Side-chain swaps in an antibody Fv designed against NrdI

Target, the class Ib ribonucleoside-diphosphate reductase assembly flavoprotein NrdI: MLIVYASRTGNVGLFARRLPYPTLKLTTELRVDEPYILVTYTDKIGEVPAKTRAFLTHNNEYLRGVAASGNRNFGPAYALAADQISNQYGVPIVCKFELAGTPTDIQKFTEGVSALVTNV

Starting Fv: VH: EVQLVESGGGLVKPGGSLRLSCAASGFTFSSSSMHWVRQAPGKGLEWVSSIFRLSGSTYYADSVKGRFTISRDNSGNSLFLQMNSLRVEDTAVYYCARGFRPPGESGSWMGLANWGQGTLVTVSS VL: QSVLTQTPSASGTPGQRVTISCSGSRSLIGLGSVYWFQQFPGAAPQLLIYRNNQRPSGVPARFSGSKSDTSASLAISGLRSEDEAHYYCAAQDRITDAGVFGGGTKVTVL

The two are predicted to dock like this:
Amino acid sequence: MLIVYASRTGNVGLFARRLPYPTLKLTTELRVDEPYILVTYTDKIGEVPAKTRAFLTHNNEYLRGVAASGNRNFGPAYALAADQISNQYGVPIVCKFELAGTPTDIQKFTEGVSALVTNV
Amino acid sequence: EVQLVESGGGLVKPGGSLRLSCAASGFTFSSSSMHWVRQAPGKGLEWVSSIFRLSGSTYYADSVKGRFTISRDNSGNSLFLQMNSLRVEDTAVYYCARGFRPPGESGSWMGLANWGQGTLVTVSS
Amino acid sequence: QSVLTQTPSASGTPGQRVTISCSGSRSLIGLGSVYWFQQFPGAAPQLLIYRNNQRPSGVPARFSGSKSDTSASLAISGLRSEDEAHYYCAAQDRITDAGVFGGGTKVTVL
């Protein structure tokens, strides 16, 4: 499973580096033709980042799930980028986390990815 | 000119092993997802395995999972299929195929634009 | 298990329109992309249609593709004797990520 990540401050990048999957940093020119999970940050209060939106316009066919970072102080808007992407493209939310995530967040992500692959 | 040339086919007994090779030329090999597709004599096409360009992730048909291993050597422009525990039902022509991605478009792994001529594997007592 | 079902054969006379059908689940067809391959006897398959309705360079405009949620179609308008071949639909299952080919349709030109 490929992981594509968007990072503004390096936090999502640090989260992605701890995952047991191949990772690529999102660019607007990147074209993905294999199954992947998107990990993004939440911009402002509950917004999908502009680069993430532009990327998904061209890369949604192979999107299989989404995770997002957020700030719990925003209450209902915590990591809302994941909810918006999930609703728009019909993919499950794998994980929500703060900053670079905890070891528990990494485990939750890995378990969520395993649940997406219904292998026998 | 894109060329894919399979080799390594032959006659093998059930339970045996073979290693197929595919020599690629005429394109940037490391920038393409590569695939194995087989066709039993007089039958249709069956996807066998894929190795993706971005992650190097590998995928297998249920019929070969645990027995076959796809791999690639990007510096040697070569794709491989290691076939273990062969069965009579694995008898087929095995094709090497290249995934097509038009410039500026998201790719399509079933967009198998380039095919080799195939190599015959016969599994028989 | 993911399956794409095609009728085994179709026929027409030169100049006619022939339509080949391919049916499957929404995870194969409706939510993803459908591909078509042409295979002449003794030859490797060739990509004919990609991403539902796109023609690679060199494929004549008389070949066209379309789809709905559970069905895809390949149409050959102005049928020619050189179109006599096997035609396969294919897709990737969005749920299992497995590649799937249909059973194939032999087109005969009468």

The site centred on two target loops, R31 to P35 and E61 to R64, bordered by the strand residues L2 and L24 and the helix residues H58 and Y89. In the starting design, CDR-H2 lay against the first loop and the strands, CDR-H3 reached both loops, and VL mainly met the second. Binder residues are labelled VH or VL, and numbering is sequential along each chain. All structures and effects on binding were computed predictions, and none was measured.

Trial 1. VH S55D was a large setback for predicted binding. In the starting design, this CDR-H2 serine lay against target L2 and P22 and hydrogen-bonded to target E34 through both backbone and side chain. The variant could not be placed reliably on the target, so its contacts were unknown. Aspartate probably suited the spot poorly because it replaced a small hydrogen-bond donor with a negative charge beside a glutamate. The starting Fv remained the working design.

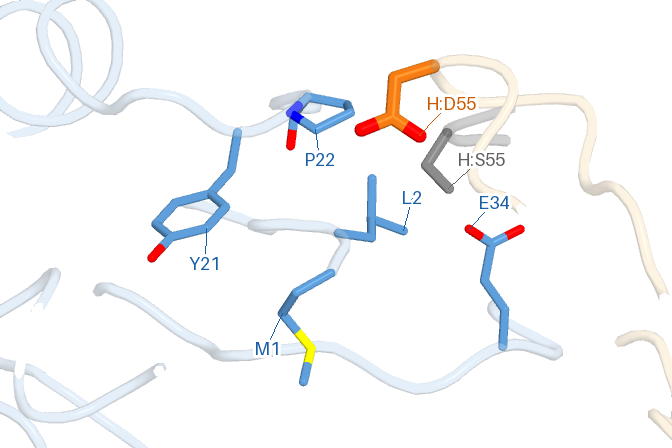
VH S55D laid onto the earlier pose near target M1, L2, Y21, P22 and E34, with the old side chain gray, the new one orange and target residues blue. Each close-up shows one of several predicted models, with close polar atoms joined by dashes; only those that persist from model to model count as bonds in the text.

Trial 2. Following VH F52M/VL Q54N, the complex was predicted to be more stable. The CDR-H2 phenylalanine had rested on target E34 and P35, whereas methionine rested on E34 alone. VL position 54, in CDR-L2, made no lasting contact in either form. Elsewhere, VL Q92 gained a hydrogen bond to target Y62. A flexible methionine may have let the Fv settle more favorably than a rigid ring did, but neither swap was tested alone. Both entered the working design.

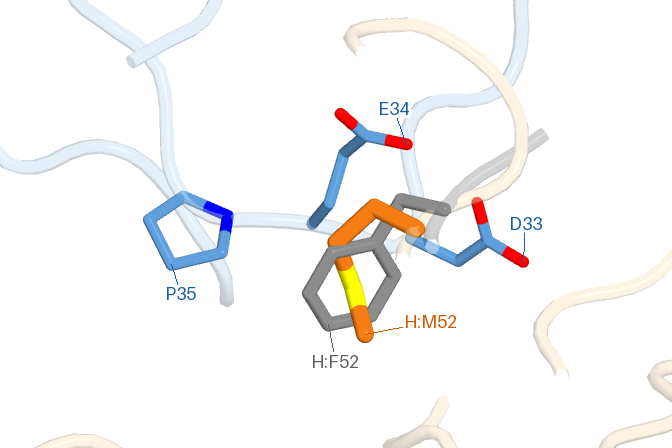
VH F52M with target D33, E34 and P35.

Trial 3. In predicted binding, the VH G104P/VL R94K variant was essentially unchanged. In CDR-H3, VH G104 had only grazed target R31, and proline made a backbone hydrogen bond to it. In CDR-L3, VL R94 had lain against target E61 and Y62 and hydrogen-bonded to the E61 backbone. Lysine kept the packing on E61 and formed a salt bridge with it, but still held a positive charge near target R64. VH S106 gained contact with target R31 and VH W109 with target P35, while the bond from VL Q92 to target Y62 disappeared. Gains and losses apparently cancelled, and neither swap was kept.

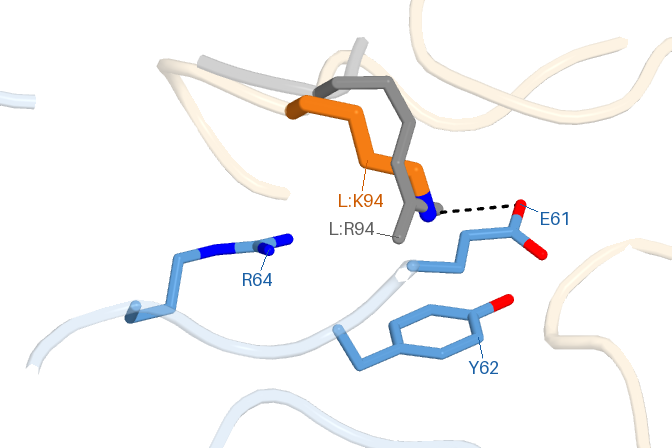
VL R94K with target E61, Y62 and R64.

Trial 4. When VH G107R/VL R94K was made, predicted binding went down. VH G107, in CDR-H3, had made a backbone hydrogen bond to target E61, whereas arginine merely brushed target Y62. The VL lysine again formed a salt bridge with target E61 and stayed close to R64. Because VL R94K had also been part of the neutral trial 3, suspicion fell on the bulky, charged arginine, although this pairing did not isolate it. Both swaps were dropped.

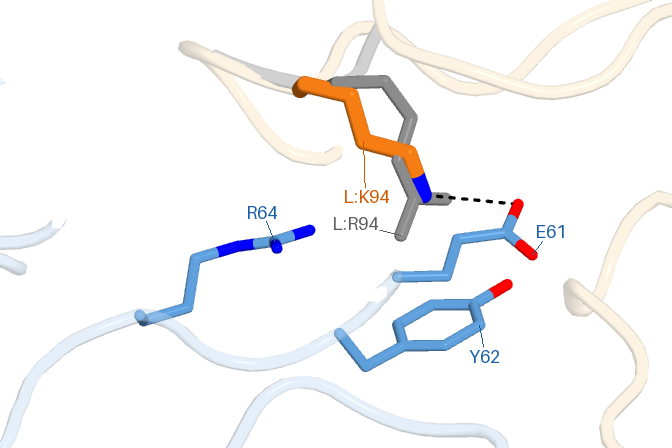
VL R94K beside target E61, Y62 and R64.

Trial 5. With VH R101N/G107N, the modelled complex stayed about as strong as before. In CDR-H3, VH R101 had hydrogen-bonded to the backbone of target V32 and packed against D33, and asparagine kept only the packing. VH N107 lacked the glycine's bond to target E61 and made only glancing contact with D33 and Y62. Neither lost bond therefore seemed essential, and loss of the E61 bond alone was unlikely to explain trial 4. The working design was retained.

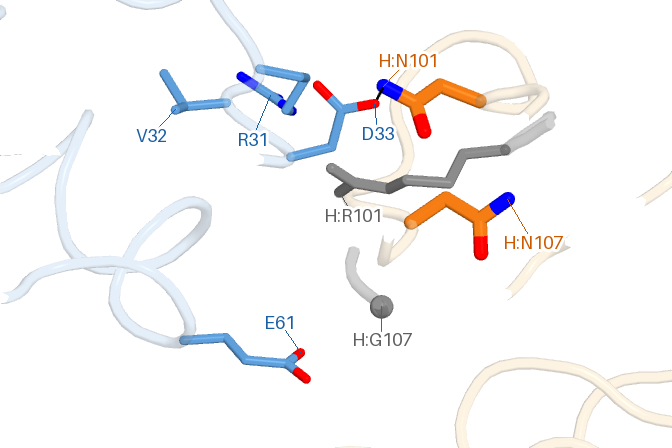
VH R101N/G107N with target R31, V32, D33 and E61.

Trial 6. For the VL G32N variant, predicted affinity held steady. Glycine and asparagine at this CDR-L1 position both only skimmed target E61. The added amide found no hydrogen-bond partner on the target, as might be expected at the rim of an interface. The swap was not adopted.

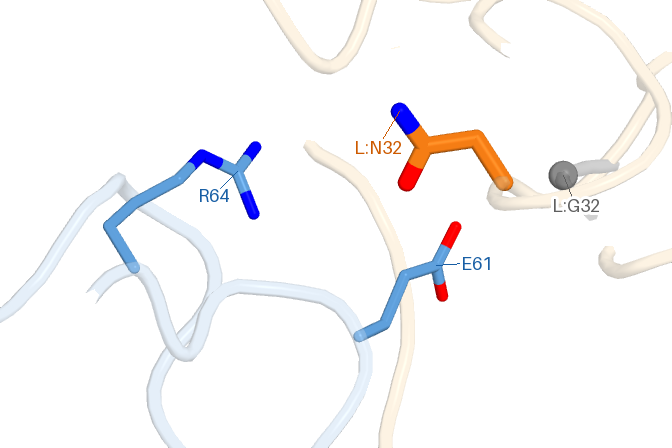
VL G32N with target E61 and R64.

Trial 7. VH R53E/VL D97V was a setback for predicted binding. VH R53, in CDR-H2, had packed on target D33, formed a salt bridge with it and made hydrogen bonds involving the backbone at target R31 and E34. Glutamate lost these and put a like charge beside D33. In CDR-L3, valine preserved the packing of VL D97 on target P35 but not its salt bridge to R64. VH L54 also lost its hold on target E34, and VH S57 its bond to target M1. New contacts with target D33, a salt bridge from VH R101 and packing by VH M52, did not compensate. Each swap broke a charge pair, so either could have contributed, and both were discarded.

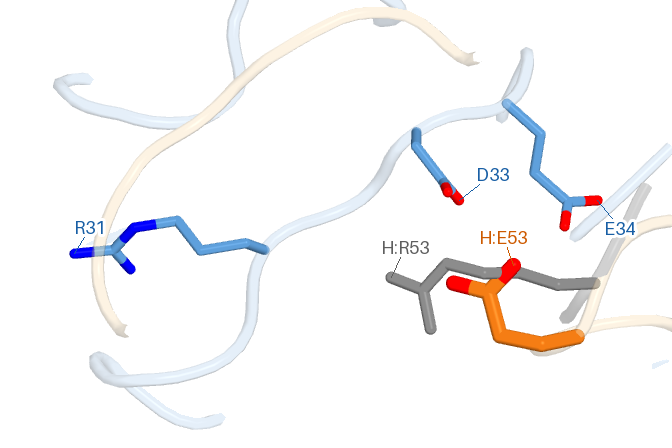
VH R53E with target R31, D33 and E34.

Trial 8. Following VH G107D/VL S33Y, the complex was predicted to be less stable. Aspartate gave up the glycine's backbone bond to target E61 and sat loosely near D33, E61 and Y62. In CDR-L1, tyrosine packed against target E61, which VL S33 had only grazed. An added carboxylate between acidic target residues was a plausible cause, given that neutral asparagine had been tolerated there, but the bulk of the tyrosine could not be excluded. Neither swap was kept.

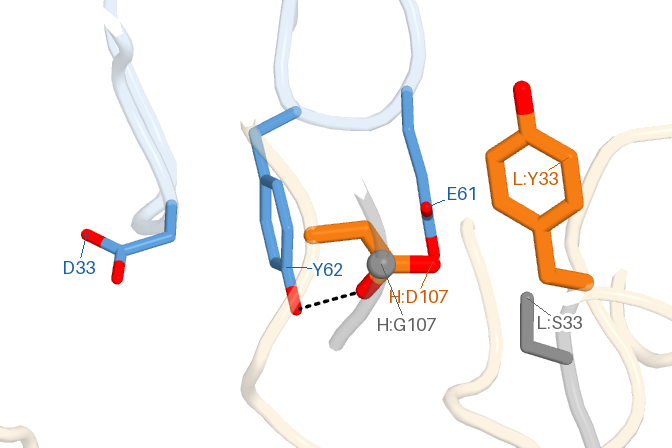
VH G107D/VL S33Y with target D33, E61 and Y62.

Trial 9. The VH M52G variant was impaired in predicted binding. Methionine had packed against target E34, and glycine hardly reached it. This single swap suggested that the position needed a side chain large enough to cover E34, as both methionine and phenylalanine had done. Glycine may also have loosened CDR-H2. Methionine stayed in the working design.

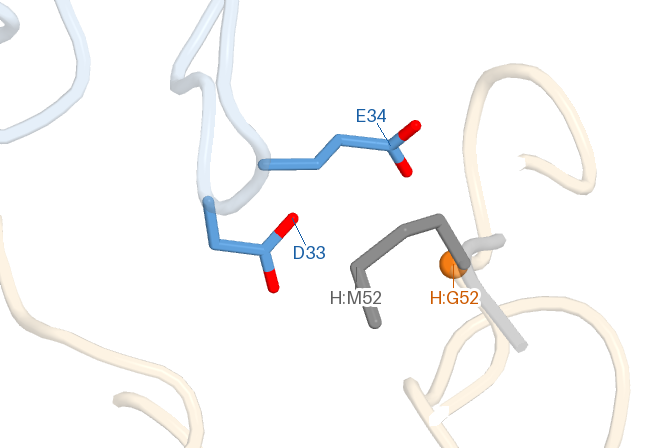
VH M52G with target D33 and E34.

Trial 10. When VH S55R was made, predicted binding fell. Arginine gave up the serine's contacts with target L2, P22 and E34, reaching instead to the T23 backbone and L24. Its neighbours VH R53 and L54 lost their backbone bonds to target E34, and VH L54 came away from target L2. New hydrogen bonds from VH S57 to target E34 and from VH W109 to the target D33 backbone, with a salt bridge from VL R51 to target E61, did not make up the difference. Since both charges had now fared poorly here, the position appeared to need a small, neutral side chain. Serine was retained.

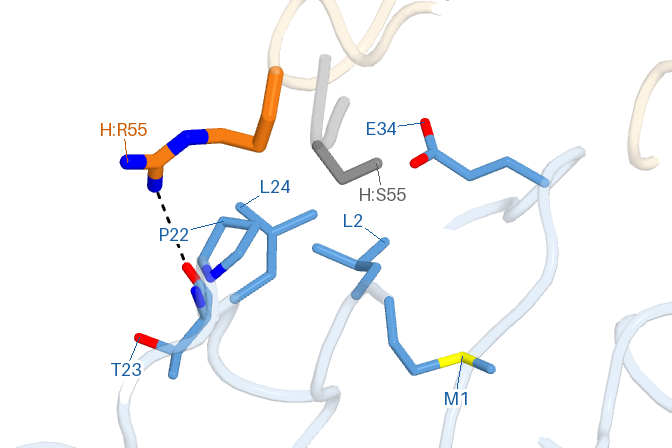
VH S55R with target M1, L2, P22, T23, L24 and E34.

Trial 11. Owing to VL Q92L, the modelled complex strengthened. The CDR-L3 glutamine had both packed against target Y62 and hydrogen-bonded to it. Leucine kept only the packing, and VH W109 gained contact with target P35. A nonpolar side chain probably suited the tyrosine ring better, since burying an amide costs bonds to water that a hydrogen bond to the target may not repay. The swap joined the working design.

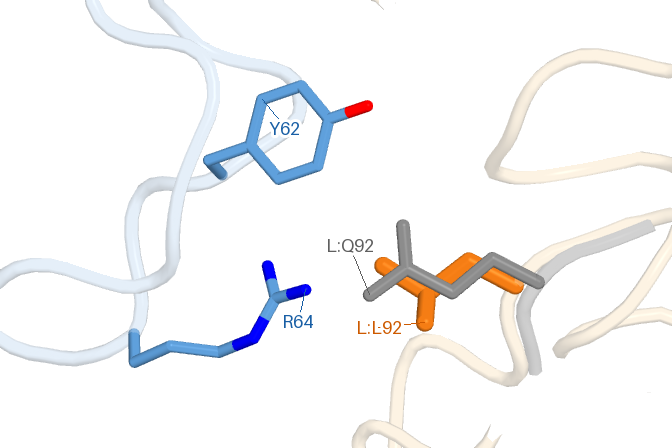
VL Q92L with target Y62 and R64.

Trial 12. For VL G32N, now made alongside VL L92, predicted affinity again held steady. Both glycine and asparagine remained at the fringe of target E61, so the altered CDR-L3 had apparently given the amide nothing new to engage. Glycine was retained.

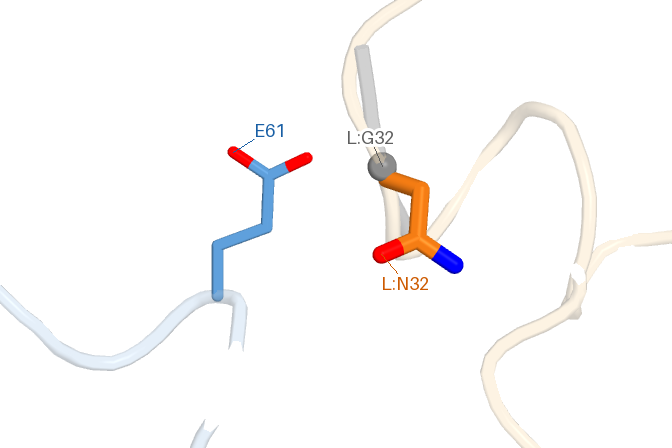
VL G32N with target E61.

Trial 13. VH S32Y/G99A was an improvement in predicted binding. Neither position, in CDR-H1 and CDR-H3 respectively, touched the target consistently before or after, so direct contacts did not explain the result. VH S106 did gain a hydrogen bond to the backbone of target V32. The larger side chains may have supported the shape of CDR-H3, but their separate roles were unresolved. Both were carried forward.

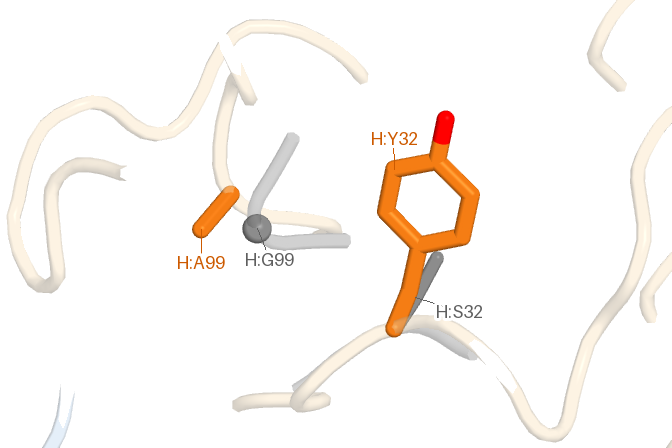
VH S32Y/G99A, with no target residue close enough to be drawn.

Trial 14. Following VH P102I/VL G32N, the complex was predicted to be about equally stable. Neither proline nor isoleucine at VH 102, in CDR-H3, made lasting contact with the target. VL N32 came within grazing distance of target E61, which the glycine had not steadily reached in this design. So marginal a contact apparently added little, and neither swap was kept.

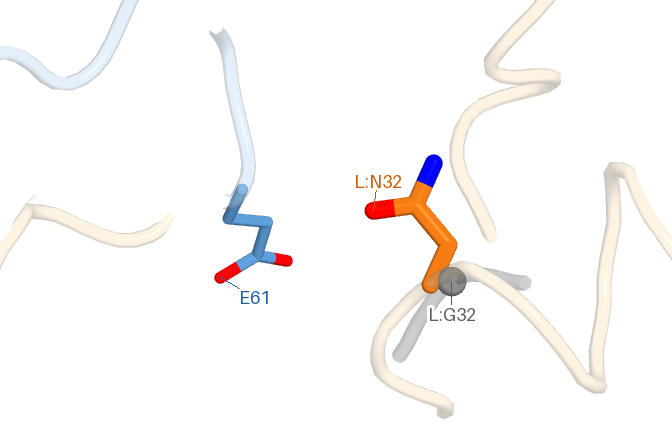
VL G32N beside target E61.

The best design overall came from trial 13 and carried VH S32Y/F52M/G99A and VL Q54N/Q92L. Its predicted binding was far better than that of the starting Fv, and its interface was modelled with confidence.

Final Fv: VH: EVQLVESGGGLVKPGGSLRLSCAASGFTFSSYSMHWVRQAPGKGLEWVSSIMRLSGSTYYADSVKGRFTISRDNSGNSLFLQMNSLRVEDTAVYYCARAFRPPGESGSWMGLANWGQGTLVTVSS VL: QSVLTQTPSASGTPGQRVTISCSGSRSLIGLGSVYWFQQFPGAAPQLLIYRNNNRPSGVPARFSGSKSDTSASLAISGLRSEDEAHYYCAALDRITDAGVFGGGTKVTVL

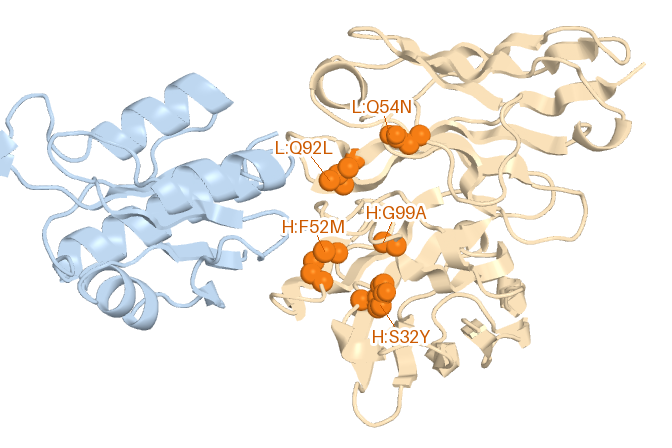
The whole final complex, with the target pale blue, the binder pale orange and the side chains that differ from the start as orange spheres.

Overall, the predictions favored a close fit of CDR-H2 around target D33 and E34. This meant methionine at VH 52 to cover E34, leucine at VH 54 against target L2, L24 and V32, and a small hydrogen-bond donor, serine, at VH 55. They also favored nonpolar packing on target Y62, supplied by VL L92 and VH W109. The best design paired VH R53 with target D33, VL D97 with target R64 and VL R51 with target E61, although none of these pairs was tested alone. Behind the interface, VH Y32 and A99 were favored together, whereas asparagine at VL 32 offered nothing. The predictions argued against either charge at VH 55, glycine at VH 52 and breaking the VH R53 and VL D97 salt bridges together, and more tentatively against a charged residue at VH 107.